The starting design was an antibody Fv, made of heavy (HC) and light (LC) variable domains, directed at a DUF2158 domain-containing protein from Burkholderiaceae. It had no position on the target that could be modelled with confidence. All structures and outcomes here were computed, and none was measured at the bench.

Target: MTATTSQQEQQGDIVPHTTPYQTGDVFRLKSGGRPMTATWVGPVAFAPGIWLICEWFDASGKPQQGMFDAATLEPIVHA

Starting design: VH: QVQLQESGPGLVAPSQSLSITCTVSGFSSTGYIVNWVRQPPGKGLEWLGMIFGEGLTNYNSALKSRLSISKDNSKSQVFLKMNSLHTDDTARYYCARFLLRKKRYWGQGTTLTVSS VL: DIVLTQSPASLSASVGETVTITCRASGNINGYLAWYQQKQGKSPQLLVYSASNLADGVPSRFSGSGSGTQYSLKINSLQPEDFGSYYCQHDNPIPMTFGGGTKLEIK

Co-folded model of the target and the binder:
Amino acid sequence: MTATTSQQEQQGDIVPHTTPYQTGDVFRLKSGGRPMTATWVGPVAFAPGIWLICEWFDASGKPQQGMFDAATLEPIVHA
Amino acid sequence: QVQLQESGPGLVAPSQSLSITCTVSGFSSTGYIVNWVRQPPGKGLEWLGMIFGEGLTNYNSALKSRLSISKDNSKSQVFLKMNSLHTDDTARYYCARFLLRKKRYWGQGTTLTVSS
Amino acid sequence: DIVLTQSPASLSASVGETVTITCRASGNINGYLAWYQQKQGKSPQLLVYSASNLADGVPSRFSGSGSGTQYSLKINSLQPEDFGSYYCQHDNPIPMTFGGGTKLEIK
Repeated sequence: MTATTSQQEQQGDIVPHTTPYQTGDVFRLKSGGRPMTATWVGPVAFAPGIWLICEWFDASGKPQQGMFDAATLEPIVHA
Repeated sequence: QVQLQESGPGLVAPSQSLSITCTVSGFSSTGYIVNWVRQPPGKGLEWLGMIFGEGLTNYNSALKSRLSISKDNSKSQVFLKMNSLHTDDTARYYCARFLLRKKRYWGQGTTLTVSS
Repeated sequence: DIVLTQSPASLSASVGETVTITCRASGNINGYLAWYQQKQGKSPQLLVYSASNLADGVPSRFSGSGSGTQYSLKINSLQPEDFGSYYCQHDNPIPMTFGGGTKLEIK
């Protein structure tokens, strides 16, 4: 738990308790796939919602990058 | 290794259209974000736009009415098209892949001269 | 769109000196700032990413700092190979933009 502003605490918690999309977090497509590390989180000019740029290495060890609607991703926990 | 190579016409007359091809090797083409950047002689770098793996594009606001970026994943190629050329479009044109944390891969660039 | 203002536009310095180049953003870019070095006739080469992280192979005499809207590249103990042009670039929000550049000449 991190401290919030005192005004938000007095008025109750109107901000979501979790922020599921941070750089450094690991995700995969909800449809399945390999783990990907988020390196960018933000809006894009002509599409709604939160978007992530993720990076990973393919089976041959080469760097890969893609941009994803956050709604298509699920977080994964590193073992 | 990742390589990007630009190829284009070199010289084009004013009012004509530009088509430059970026060939990407060393990677699968479907998961890549490709950027286009140009640099007029003796001047700074100007970002032109990008294309995402799914074909979504974003463009430099001042140029977007004249730009089109597309890709052919089966050939690992990305295309920059620009209409209504004038002499101010003379520049070296780069394609680049930005892994935003550690690595940025740039082609060597190809020079376009717009002249009669 | 975010405008990046680099200062100075040009700079002359001697080998062994320390120089600082600044990049000011017209809005908060939250540390999403890169620095490039470009030699005449060559493609840009990444020096710093995420404001302060050195790219692989970059000498430790280069350092980046800053947050919010104010960023700097510092070069300690200039070497002859450090002359060229330097650019900042932000990549959040999209669309990305470059600073106007700084030309560094070595005496």

Residues are numbered sequentially along each chain, without an antibody numbering scheme. Those not marked HC or LC belong to the target.

## Trial 1: position 32 of both chains

HC Y32F with LC Y32K greatly improved predicted binding, and the pair became the baseline. The Fv now settled on the target, with LC K32 in CDR-L1 hydrogen bonding to the backbone of strand residue V41. HC F32 in CDR-H1 only grazed Q65. The flexible lysine may have reached a backbone that tyrosine could not, though either substitution could have driven the gain.

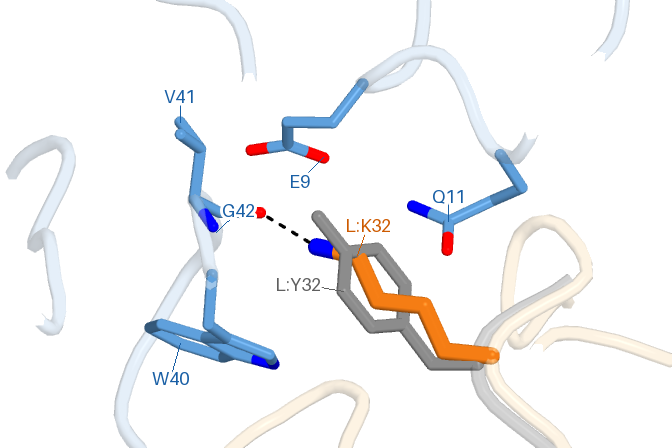
LC Y32K near target W40, V41 and G42, with the old side chain gray, the new one orange and the target blue. Dashes in these pictures mark polar contacts in a single prediction; a bond that most other predictions lack is treated as absent in the text.

## Trial 2: HC 58 and 98

The modelled interface improved with HC N58A and HC F98R, and both were carried forward. In CDR-H3, HC R98 kept the phenylalanine's backbone hydrogen bond to Q65 and added packing on W40, plausibly because arginine lies well against an aromatic ring. HC A58 in CDR-H2 rested on F46 as the asparagine had. HC M50 and LC I94 also gained contact with F46, and LC I94 with V44.

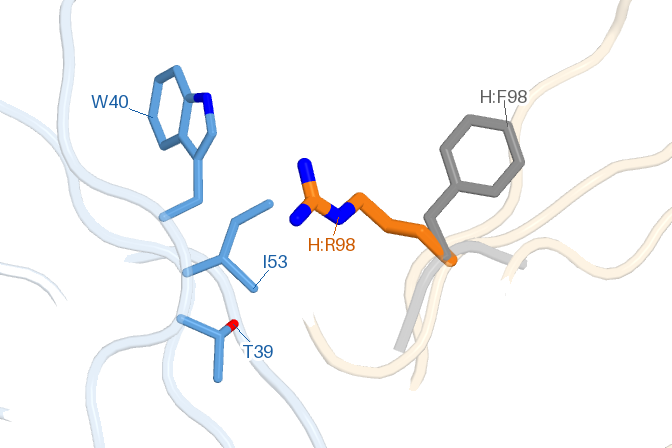
HC F98R beside target T39, W40 and I53.

## Trial 3: HC 27 and 100

HC F27G and HC L100D sharply reduced predicted binding. Glycine gave up the CDR-H1 ring that had rested on P63. HC D100 in CDR-H3 preserved the leucine's backbone hydrogen bond to E55 but brought a negative charge close to that glutamate. Lost packing and repulsion may both have contributed.

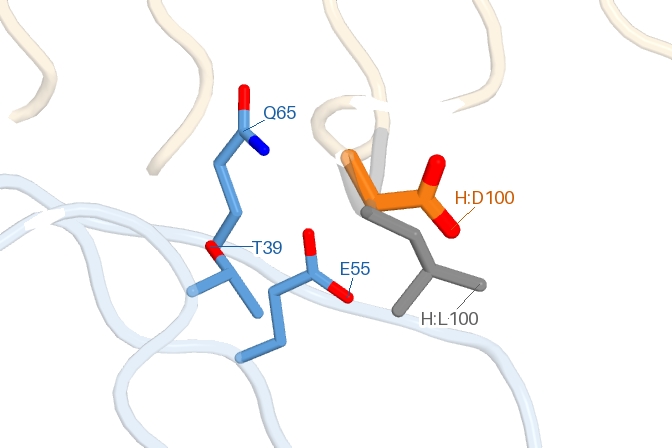
HC L100D beside target T39, E55 and Q65.

## Trial 4: LC 91 and 93

With LC D91N and LC P93L, the modelled interface deteriorated severely, leaving no reliable pose. In the baseline's CDR-L3, LC D91 had packed on W40 and hydrogen bonded to it through side chain and backbone, while LC P93 lay against the P43–A45 loop. Asparagine removed the charge and leucine the rigid ring, either of which might have unsettled this fit.

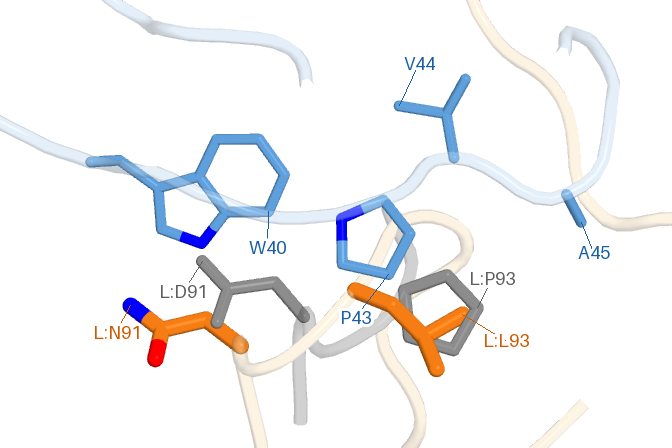
LC P93L and LC D91N with target W40, P43, V44 and A45.

## Trial 5: HC 101 and LC 91

Predicted binding fell steeply for HC R101L with LC D91T. The Fv could no longer be placed confidently. HC R101 in CDR-H3 had leaned on T39, and leucine offered less reach and no charge. The branched, neutral threonine may also have been a poor stand-in for LC D91 at W40.

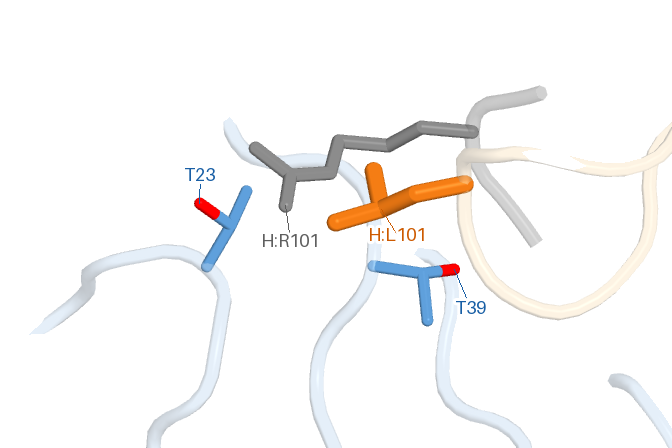
HC R101L near target T23 and T39.

## Trial 6: HC 27 and 28

HC F27P and HC S28N reduced predicted binding. Proline made no lasting contact where the phenylalanine had covered P63. The serine had packed on and hydrogen bonded to Q64, whereas asparagine merely brushed P63 and Q64. The backbone bond between HC G31 and Q65 disappeared too, suggesting that CDR-H1 had loosened from this strand.

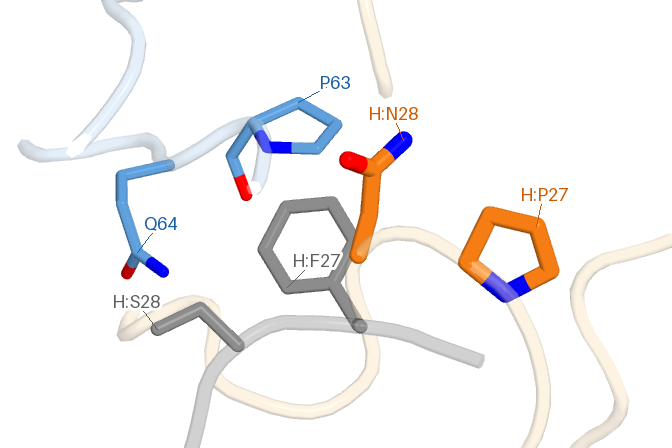
HC S28N and HC F27P beside target P63 and Q64.

## Trial 7: HC 52 and LC 95

The combination of HC F52V and LC P95W made the modelled interface deteriorate badly. No dependable pose remained. HC F52 in CDR-H2 had spanned F46 and M67, and LC P95 in CDR-L3 had also touched F46. Valine may have been too short to cover this hydrophobic patch, or tryptophan too bulky for the proline's place.

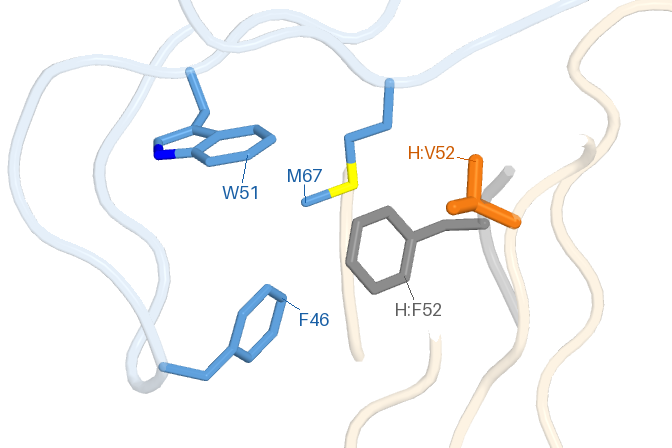
HC F52V with target F46, W51 and M67.

## Trial 8: HC 33 and LC 92

A large reduction in predicted binding followed HC I33K and LC N92S, and the pose became uncertain. HC I33 in CDR-H1 had packed on I53, Q65 and G66, with its backbone bonded to Q65. Lysine would probably have buried a charge against this partly hydrophobic strand surface. Serine also shortened the CDR-L3 side chain that had met P43.

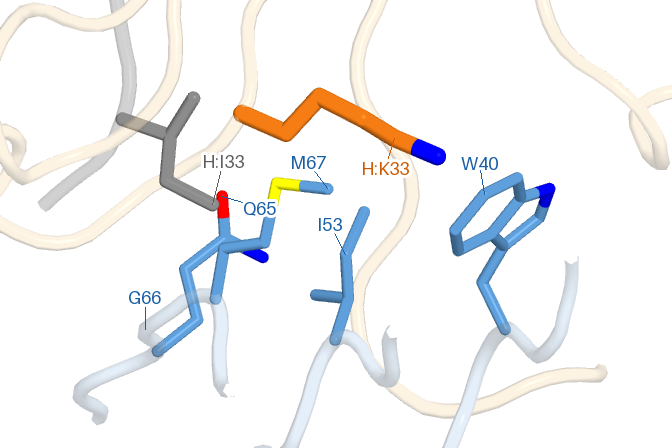
HC I33K among target W40, I53, Q65, G66 and M67.

## Trial 9: HC 100 and LC 94

HC L100P paired with LC I94T greatly reduced predicted binding, and the model found no convincing placement. Proline lacks a backbone NH and could have disrupted the bond from HC L100 to E55. LC I94 in CDR-L3 had nestled among W40, V44, F46, I53 and M67 while pairing with the backbone of P43 and A45. The smaller, polar threonine likely suited that pocket poorly.

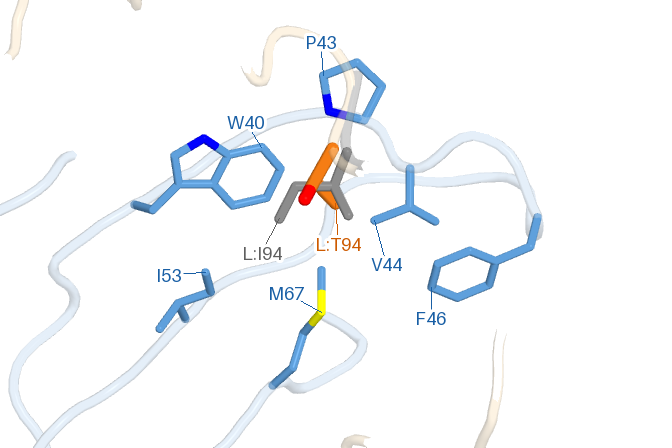
LC I94T among target W40, P43, V44, F46, I53 and M67.

## Trial 10: HC 52 and LC 32

The modelled interface deteriorated markedly under HC F52M and LC K32G. Methionine still reached F46 and M67, but glycine lost the lysine's bond to V41. LC N92 took over that bond and met W40, and HC L56 reached F46. However, HC R98 lost its packing on W40, LC D91 its side-chain bond to W40, and HC M50 its contact with F46. The new contacts apparently did not compensate.

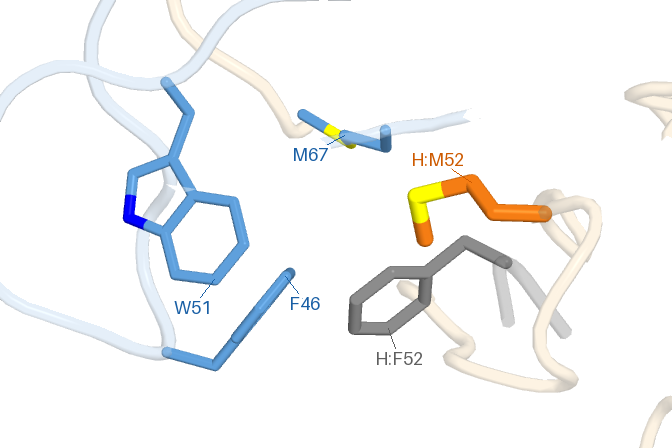
HC F52M with target F46, W51 and M67.

## Trial 11: HC 31 and 98

HC G31D and HC R98G left predicted binding much reduced, and the Fv shifted. Both original residues had bonded to Q65 through their backbones, but their replacements hardly met it, and the arginine's packing on W40 vanished. HC R101 gained a salt bridge to E55, while HC L100 lost its bond there and HC M50 and HC F52 left F46. The aspartate may have crowded a close backbone approach.

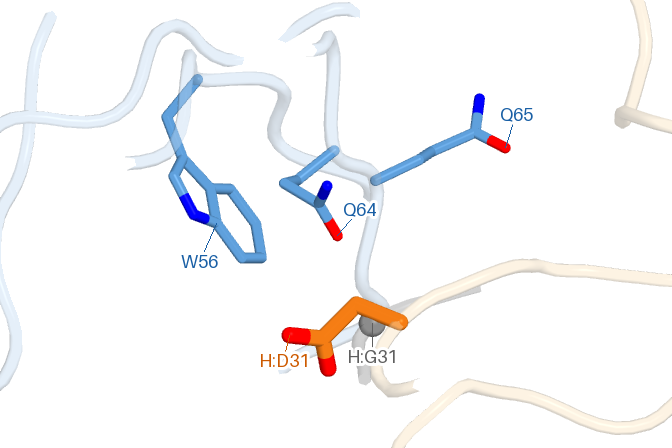
HC G31D near target W56, Q64 and Q65.

## Trial 12: HC 52 and 99

HC F52W and HC L99F improved predicted binding and entered the baseline. Tryptophan covered F46 and M67, as phenylalanine had. In CDR-H3, HC L99 had only skimmed E55, P63 and Q65, whereas HC F99 packed on E55, F57 and P63. The broader ring probably filled this surface better, although the tryptophan may have helped too.

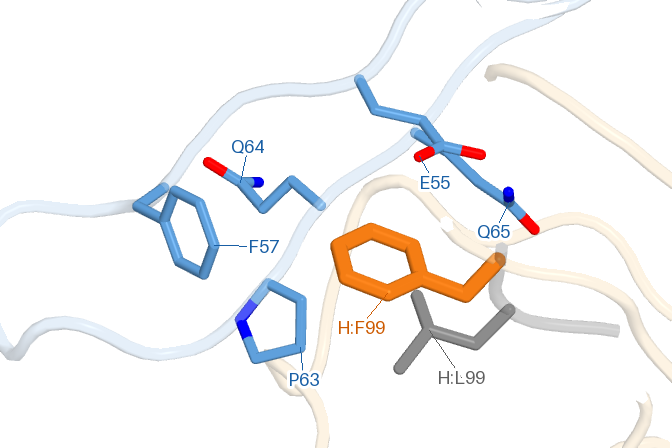
HC L99F beside target E55, F57 and P63–Q65.

## Trial 13: HC 33 and 99

Introducing HC I33T and HC F99R caused a steep deterioration of the modelled interface. Threonine kept only faint contact with Q65 and M67, and arginine packed on P63 alone, despite the opposite charge of E55. The pose moved, separating HC S28 from P63 and Q64 and breaking a bond between HC R97 and Q65. Nonpolar packing seemed to matter at one or both sites.

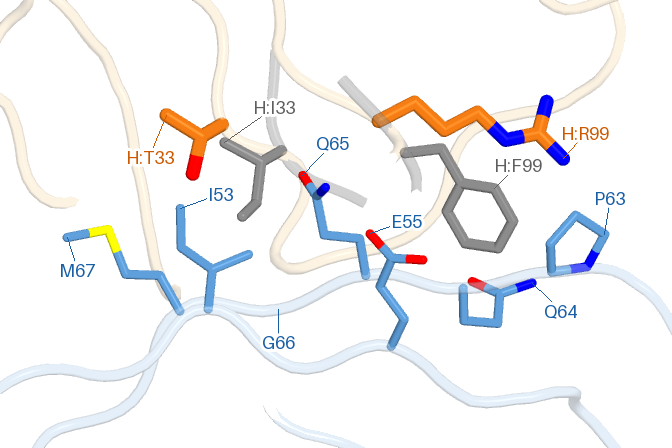
HC I33T and HC F99R with target I53, E55 and P63–M67.

## Trial 14: HC 99 and LC 91

Predicted binding was heavily reduced by HC F99I with LC D91S, to the point that no pose was trustworthy. Isoleucine kept the hydrophobicity but lacked the flat ring that had lain on E55, F57 and P63. Serine may have been too short to reproduce the aspartate's side-chain bond to W40.

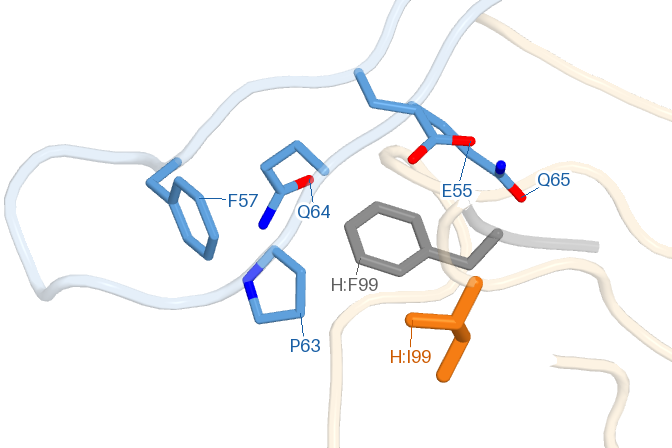
HC F99I beside target E55, F57 and P63–Q65.

## Trial 15: HC 58 and 100

HC A58E and HC L100M left predicted binding essentially unchanged, so neither was kept. Glutamate still touched F46, and methionine retained the backbone bond to E55, which needs no particular side chain. HC M50 and LC I94 lost packing on F46, and HC I33 on G66. The contacts do not explain why those losses cost so little.

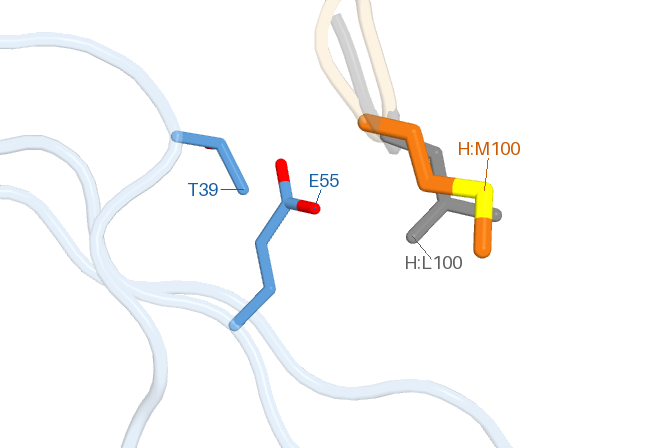
HC L100M near target T39 and E55.

## Trial 16: HC 33 and LC 91

With HC I33L and LC D91Y, predicted binding dropped sharply and no clear pose emerged. Leucine matches isoleucine in size but branches differently, which could have altered the fit on I53 and Q65–M67. Alternatively, the bulky tyrosine may have disrupted the bonds to W40.

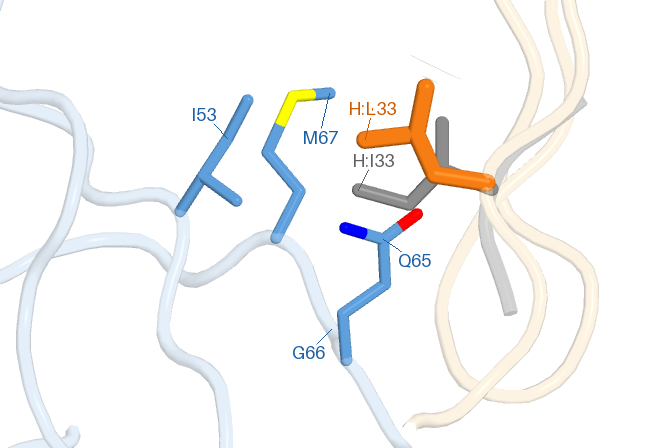
HC I33L with target I53 and Q65–M67.

## Trial 17: LC 93 and 94

LC P93L together with LC I94T made the modelled interface deteriorate drastically, without a credible pose. These neighbours had held the P43–A45 loop and filled the adjoining hydrophobic pocket, so the pair probably disturbed both loop shape and packing. Each had appeared in an earlier steep decline, but never alone.

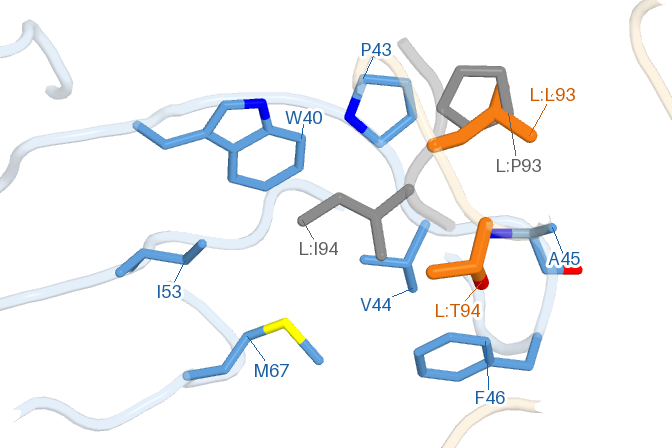
LC I94T and LC P93L with target W40, P43–F46, I53 and M67.

## What the predictions favor

The best design came from trial 12. It carried HC Y32F, HC F52W, HC N58A, HC F98R, HC L99F and LC Y32K, with a confidently modelled interface and far better predicted binding than the start.

Final design: VH: QVQLQESGPGLVAPSQSLSITCTVSGFSSTGFIVNWVRQPPGKGLEWLGMIWGEGLTAYNSALKSRLSISKDNSKSQVFLKMNSLHTDDTARYYCARRFLRKKRYWGQGTTLTVSS VL: DIVLTQSPASLSASVGETVTITCRASGNINGKLAWYQQKQGKSPQLLVYSASNLADGVPSRFSGSGSGTQYSLKINSLQPEDFGSYYCQHDNPIPMTFGGGTKLEIK

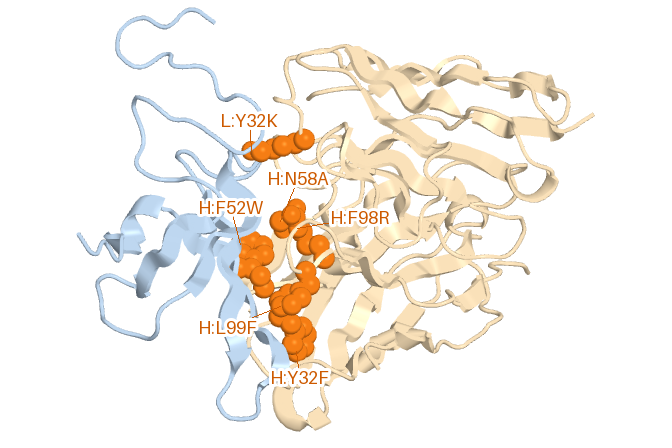
The whole final complex, with the target pale blue, the binder pale orange and side chains that differ from the start as orange spheres.

Because substitutions came in pairs, preferences at single positions remain inferences. The predictions favored hydrophobic cover around F46, I53 and M67, from isoleucines at HC 33 and LC 94, methionine at HC 50 and an aromatic ring at HC 52. They also favored phenylalanine at HC 27 against P63, and at HC 99 against E55, F57 and P63.

Around W40 and V41, the preferred partners were HC R98, LC K32 and LC D91, and every variant replacing that aspartate lost its pose. LC P93 and LC I94 held the neighbouring loop. CDR-H1 followed the P63–Q65 strand through hydrogen bonds, with small residues at HC 28 and HC 31.

HC 58 and HC 100 allowed some variation. The predictions argued against an acid or proline at HC 100 beside E55, polar or charged replacements for the packing isoleucines, and loss of the aromatic rings at HC 27, HC 52 and HC 99.